Engineer: A site on the AP complex mu/sigma subunit domain-containing protein mixes exposed hydrocarbon with charged side chains. How can a minibinder cover the first while accommodating the second?

The target is: MIHSLFLINCSGDIFLEKHWKSVVSQSVCDYFFEAQEKAADVENVPPVISTPHHYLISIYRDKLFFVSVIQTEVPPLFVIEFLHRVADTFQDYFGECTEAAIKDNVVIVYELLEEMLDNGFPLATESNILKELIKPPTILRSVVNSITGMKDENPARN

The starting binder is: QSIEELLEEAEDIIEEVEELIPRLRDDEKIRDERLIRRLERLLKYAKKFLKWSKDDEKLLKFALILVEELLEAIRFIFEDDDDDNQ

Predicted complex (target, then binder):
């Protein structure tokens, strides 16, 4: 499951945090800040960081770092495409995916993030852990649809 | 060697993905520059993910899952186009 999301600017400021289950301390981001400080440029910021209690998986997009906090094993492509979907959603709703736009619309931002996951899980069953050995087709279909974007028209509501 | 085998497998999958992505450009049903650019960015990200995972068995298993998922996603894109979607 995706436990938390932190949005971090290039100055190392956390300007948004969202927790889908229990609150994770901002100190988990110290591991990311250490990597960010060591990096000569964005290309040298590690996309994955192991910490004593969590994994951090991040993308850099629109001059922002989207840093997810993972405690249990989750399909990594789902996490990566979720992070991109967050940025795309902000672009769609606010016309831009910037720190200023996100801060100006913070109530809507939290509502959108709350709807995108169910307790840090995709809108799938609680048995996702039991399926670690066999990838469920619905998760793969969801990832494919996210990658292909708007190929499918949504003919049904819901 | 478990780690060496995992790394070899991940690298072989990356090579297959590298061969498949250009073929999407040649497929008349799929040829979509936005999709191809997105897949190329995902591949670049997956290579970086693997680079940072090489010395940790748990991270390397994550990286292997990631490249397997990417390959499966590309194969689904080809399979959906080959089926006349009704």
């Amino acid at each position: 499951m995706i436990h938390s999301l932190f949005l971090i600017n290039c100055s190392g400021d956390i300007f948004l945090e969202k927790h889908w289950k229990s609150v994770v301390s901002q100190s988990v981001c110290d591991y990311f800040f250490e990597a960010q400080e060591k990096a000569a440029d964005v290309e040298n910021v590690p996309p994955v960081i192991s910490t004593p209690h969590h994994y951090l998986i991040s993308i850099y997009r629109d001059k922002l770092f989207f840093v997810s906090v993972i405690q249990t094993e989750v399909p990594p492509l789902f996490v990566i495409e979720f992070l991109h979907r967050v940025a795309d959603t902000f672009q769609d709703y606010f016309g831009e995916c910037t720190e200023a736009a996100i801060k100006d619309n913070v109530v809507i931002v939290y509502e959108l993030l709350e709807e995108m996951l169910d307790n840090g899980f995709p809108l799938a069953t609680e048995s996702n852990i039991l399926k670690e050995l066999i990838k469920p087709p619905t998760i793969l279909r969801s990832v494919v649809n996210s990658i292909t974007g708007m190929k499918d028209e949504n003919p049904a509501r819901n | 060697q478990s780690i060496e085998e995992l790394l070899e497998e991940a690298e072989d999958i990356i090579e297959e993905v590298e061969e498949l992505i250009p073929r999407l450009r040649d497929d008349e049903k799929i040829r979509d520059e936005r999709l191809i650019r997105r897949l190329e960015r995902l591949l670049k990200y997956a290579k970086k993910f693997l680079k940072w995972s090489k010395d940790d068995e748990k991270l390397l298993k994550f990286a292997l899952i990631l490249v397997e998922e990417l390959l499966e996603a590309i194969r689904f894109i080809f399979e959906d186009d080959d089926d006349d979607n009704q």

Analyst: It lays its second and third helices across the site. All structures and binding outcomes here are computed predictions, not measurements. Each round is compared with the parent, the best design so far.

Engineer: True or false: the binder replacements L42R and D80E would favor binding.

Analyst: True, as predicted, and both carry forward. In helix 2, Leu42 rests against target Leu77, Glu81 and Ile147. Arg42 instead meets target His84 and forms a salt bridge with Glu81, which loses its bridge to binder Arg38. In helix 3, Asp80 has no steady partner, while the longer Glu80 pairs with target Arg141. Either new charge pair could explain the gain.

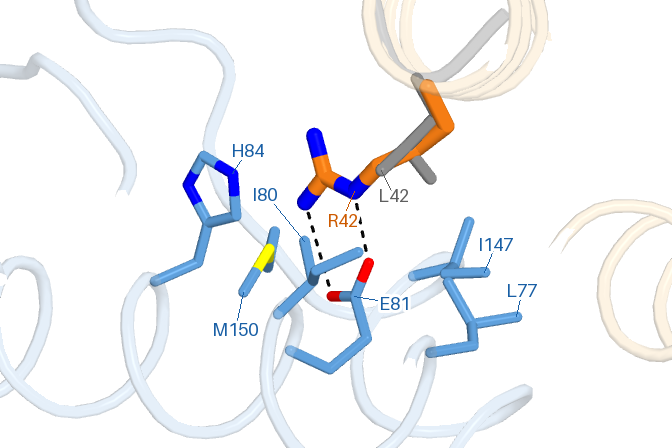
L42R, with the old side chain gray, the new one orange, and target residues including Glu81 and His84 blue. Only one of the repeated predictions is pictured each time, with dashes for its possible hydrogen bonds; the discussion ignores those that don't recur across predictions.

Engineer: Does binding get worse or better with L66W and E69F?

Analyst: Far worse, the prediction says, so the parent stays. In helix 3, Leu66 covers target Pro76, Leu77 and Ile80, while Glu69 hydrogen-bonds to that leucine's backbone. The variant has no reliable placement. Tryptophan may crowd the patch, and phenylalanine's side chain cannot make the bond.

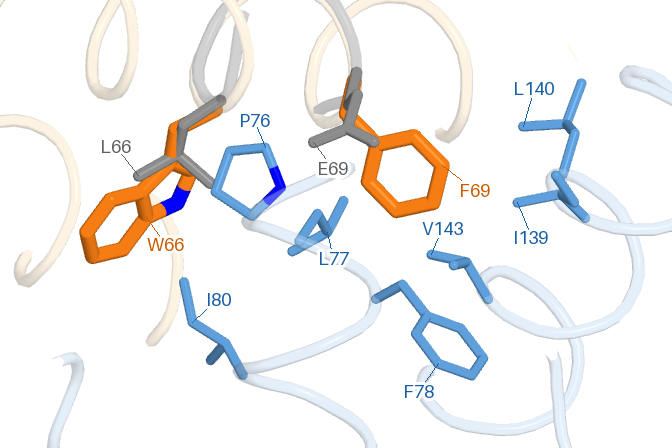
L66W and E69F overlaid on the parent's pose, near target Pro76, Leu77 and Ile80.

Engineer: Give a verdict on I65Y with E72F: tighter, looser or the same?

Analyst: Much looser, as modelled. In helix 3, Ile65 touches target Pro76 and Glu72 touches target Leu140. The aromatic rings may be too bulky there, but their positions are uncertain.

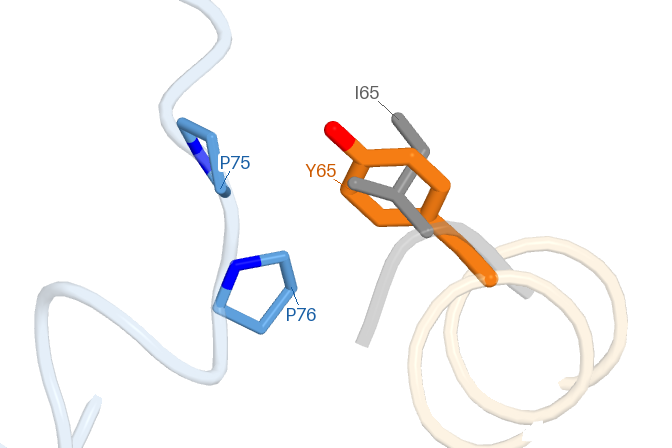
I65Y beside target Pro75 and Pro76.

Engineer: Do E72P and E80H weaken or strengthen the association?

Analyst: They are predicted to weaken it greatly. The binder sits differently, with Pro72 against target Ile134 rather than Leu140, and His80 lacks the salt bridge to target Arg141. Proline, having no backbone amide hydrogen, may also distort helix 3.

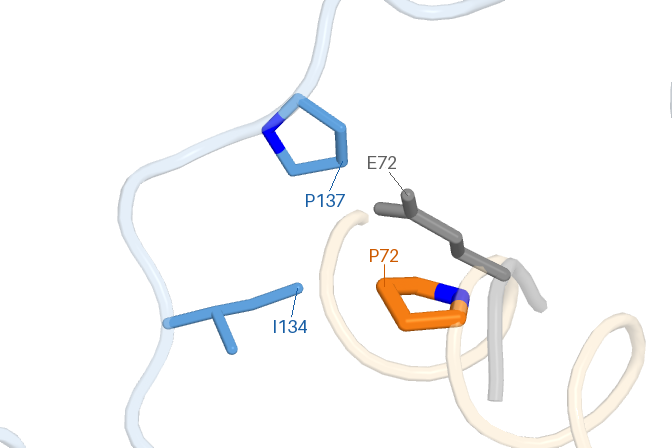
E72P near target Ile134 and Pro137, with the parent overlaid on the variant's pose.

Engineer: Would K29E and D56N be expected to raise or lower binding?

Analyst: Raise it, by prediction, and this becomes the parent. Both lie in binder loops. Position 29 has no steady target contact before or after, and Asn56 only grazes target Ser50, as Asp56 does. The contacts don't explain the gain.

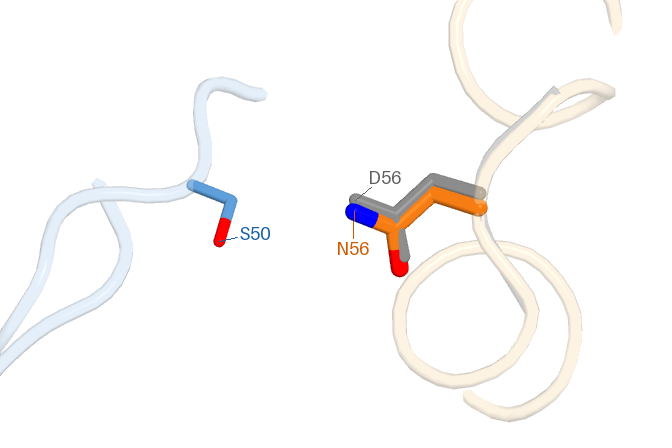
D56N beside target Ser50.

Engineer: True or false: L59A with I65R would improve on this new parent.

Analyst: False; predicted binding falls sharply, leaving no dependable arrangement. Leu59 in helix 3 covers target Val48, Ser50 and Tyr55, probably beyond alanine's reach. Arg65 would also bring a charge to where isoleucine meets the target's nonpolar Pro76.

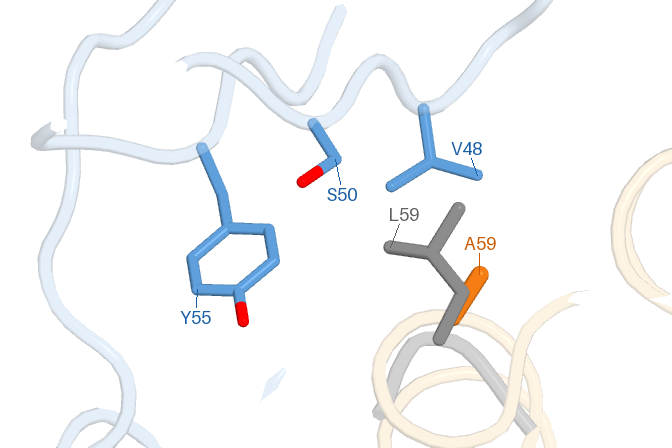
L59A overlaid on the parent's pose, near target Val48, Ser50 and Tyr55.

Engineer: Is binding worse or better with L66F and D84A?

Analyst: Far worse, as computed, and the binder cannot be placed with confidence. Its Asp84, in the tail, has no steady contact to lose. That casts suspicion on Phe66, whose flat ring may fit target Pro76, Leu77 and Ile80 less well than branched leucine.

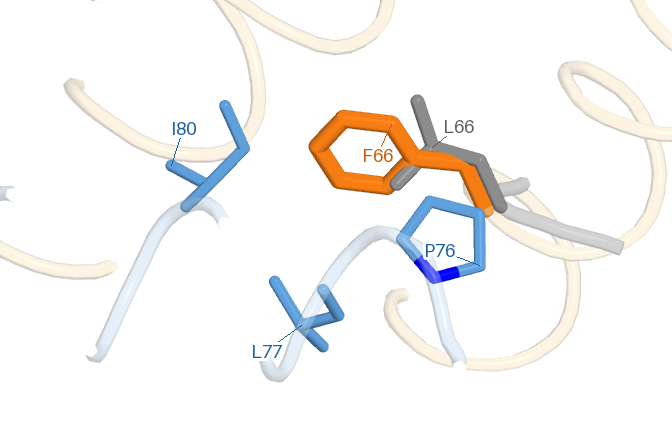
L66F with target Pro76, Leu77 and Ile80.

Engineer: Tighter, looser or the same for R38M with D84A?

Analyst: Looser, in the prediction. Arg38 in helix 2 hydrogen-bonds to the backbone of target Ile147 and Asn158, whereas neither Met38 nor Ala84 holds a contact. The binder shifts, and its Leu35 and Leu39 leave target Ile147. Arginine plausibly pins this end of the helix.

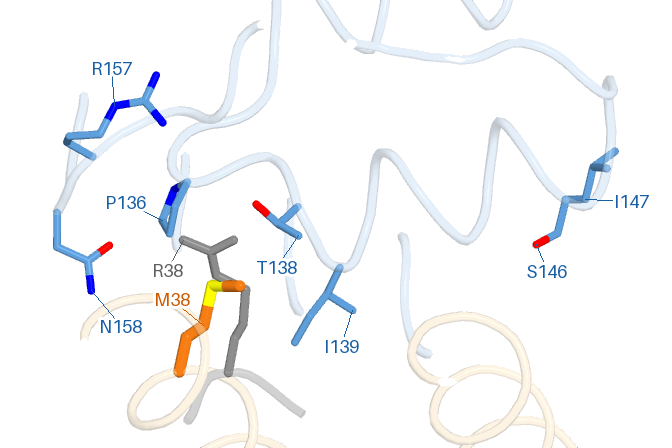
R38M with target Ser146, Ile147 and Asn158.

Engineer: Does the E69M and F76W variant weaken or strengthen the association?

Analyst: It weakens the modelled association severely, with no trustworthy bound structure. Methionine cannot reproduce Glu69's hydrogen bond to the backbone of target Leu77. Phe76 in helix 3 nestles against target Leu140, Arg141 and Val144, where tryptophan may be too large.

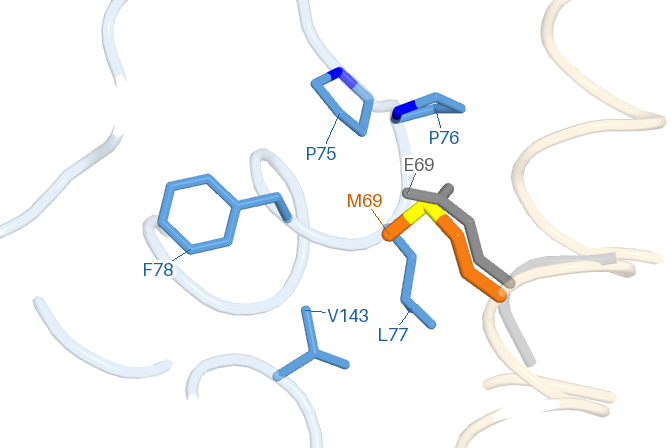
E69M overlaid on the parent's pose, near target Pro75 and Leu77.

Engineer: Would R38Q and K48N raise or lower binding?

Analyst: A large drop is expected. Lys48 in helix 2 hydrogen-bonds to the backbone of target Glu43 and Val45, but Asn48 merely brushes target Pro47. Gln38 loses arginine's backbone bonds and just skims target Glu81. The binder shifts, again drawing its Leu35 and Leu39 off target Ile147. Both amides can donate hydrogen bonds, so reach or charge may be what is missing.

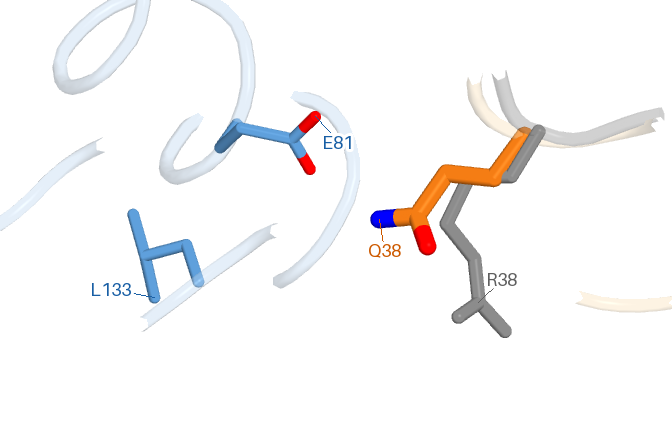
R38Q near target Glu81 and Leu133, with the parent overlaid on the variant's pose.

Engineer: True or false: F49V with A73Q would favor binding.

Analyst: False; the pair is predicted to disfavor it strongly. In helix 2, Val49 keeps phenylalanine's contacts with target Pro47 and Val48 but misses Ile57. In helix 3, Ala73 lightly touches target Leu140, Val143, Val144 and Ile147, while Gln73 grazes target Leu77. The binder moves, loosening its hold on target Ile147 and bringing its Arg41 near the like-charged target Arg61. A gap at 49 and crowding at 73 could both contribute.

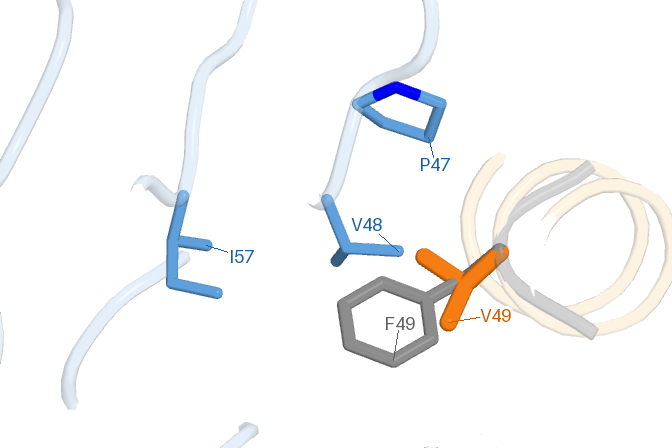
F49V with target Pro47, Val48 and Ile57.

Engineer: Does binding get worse or better with L66Y and F76L?

Analyst: Far worse, by prediction, with the new contacts unresolved. Leu76 offers less surface than phenylalanine to target Leu140, Arg141 and Val144, and Tyr66 may overfill leucine's place by target Leu77. All three aromatic replacements at 66 accompany large losses, which suggests a size limit, though none appears alone.

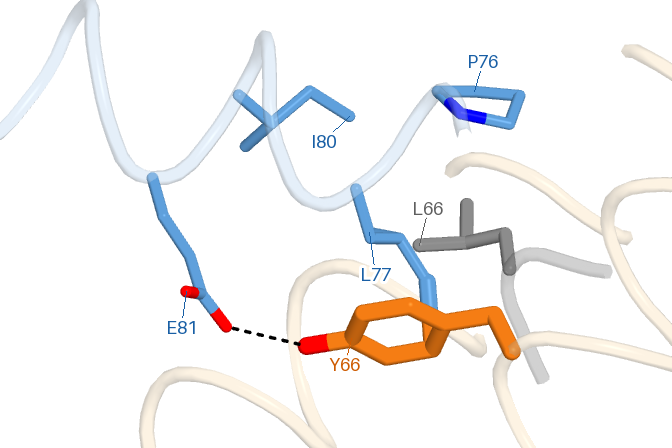
L66Y with target Pro76, Leu77, Ile80 and Glu81.

Engineer: What is the verdict on R38M with W52H: tighter, looser or the same?

Analyst: Looser, as computed. Met38 exchanges arginine's backbone bonds for glancing contact with target Glu81 and Ile134. In helix 2, His52 keeps target Pro46 and Pro47 but loses tryptophan's contact with Asn44. The binder slips, its Leu35 and Leu39 leaving target Ile147 and its Phe76 leaving target Leu140. This again fits an anchoring role for Arg38, without isolating it.

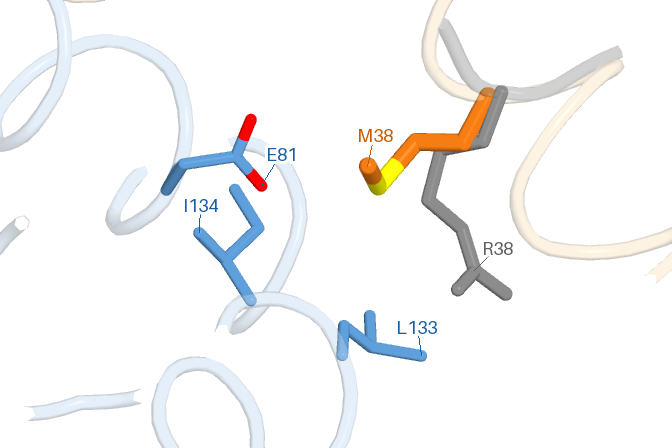
R38M near target Glu81 and Ile134, with the parent overlaid on the variant's pose.

Engineer: Do R41Y and I77E weaken or strengthen the association?

Analyst: They weaken it greatly in the prediction, and no clear binding mode emerges. Arg41 in helix 2 lies against target Asn158, and Ile77 in helix 3 against target Thr148. Partly burying glutamate may be costly, or rigid tyrosine may fit poorly where arginine can bend.

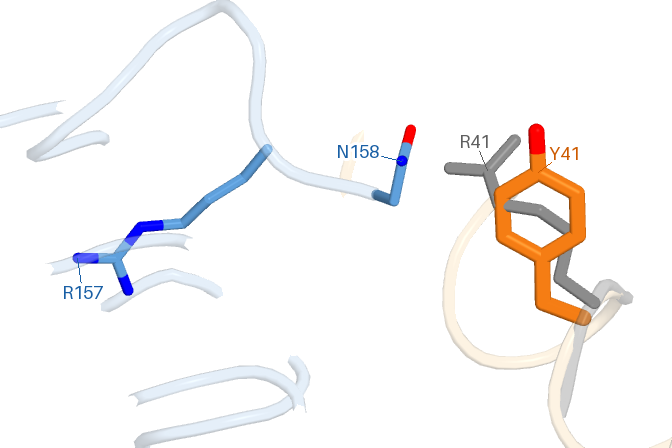
R41Y overlaid on the parent's pose, near target Arg157 and Asn158.

Engineer: Would K58W and L70Y raise or lower binding?

Analyst: They are expected to lower it steeply. In helix 3, Lys58 only just reaches target Tyr55, as Leu70 does target Leu77. Light contact need not mean room for a ring, though without a credible placement, crowding remains a guess.

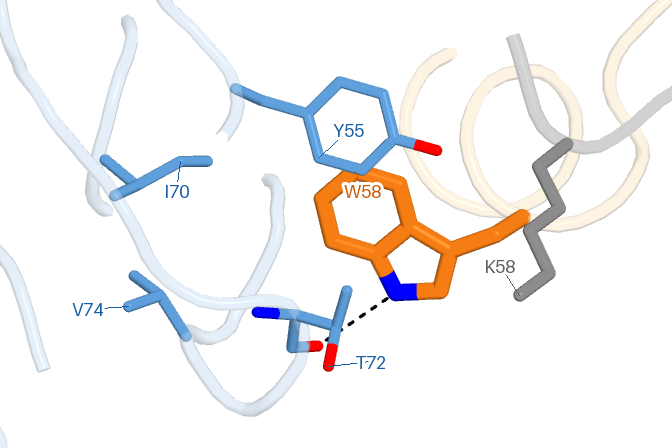
K58W with target Tyr55, Ile70, Thr72 and Val74.

Engineer: Which design is best overall?

Analyst: The one carrying K29E, L42R, D56N and D80E, which is predicted to bind better than the start and has a confidently modelled interface.

Its sequence is: QSIEELLEEAEDIIEEVEELIPRLRDDEEIRDERLIRRLERRLKYAKKFLKWSKDNEKLLKFALILVEELLEAIRFIFEEDDDDNQ

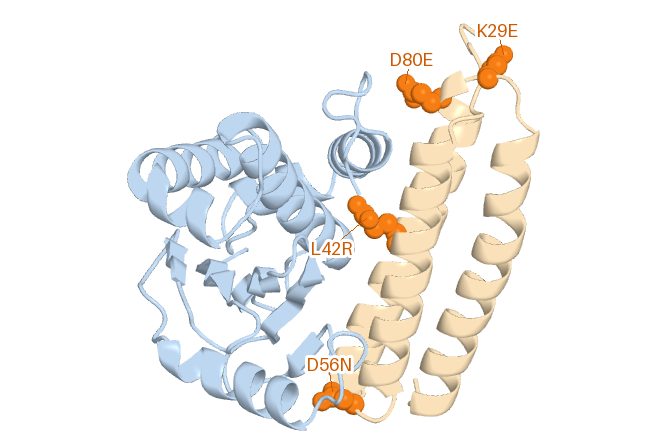
The final complex, with the target pale blue, the binder pale orange, and side chains that differ from the start as orange spheres.

Engineer: What does this target want from a binder?

Analyst: The predictions favor a closely fitted hydrophobic face. On helix 2, aromatic Tyr45, Phe49 and Trp52 gather around target Pro47, while Leu35 and Leu39 cover target Ile147. On helix 3, Leu59 and Phe62 meet target Tyr55, aliphatic Ile65 and Leu66 meet target Pro76, and Phe76 and Ile77 lie along the target helix from Leu140 to Thr148.

They also favor long polar side chains: binder Arg38, Lys48 and Glu69 to hydrogen-bond with the target's backbone, and Arg42 and Glu80 to pair with target Glu81 and Arg141.

They disfavor extra aromatic bulk or proline in helix 3, smaller hydrophobic residues, charges at binder positions 65 and 77, and loss of the backbone bonds. Because the replacements come in pairs, each preference for a single position remains an inference.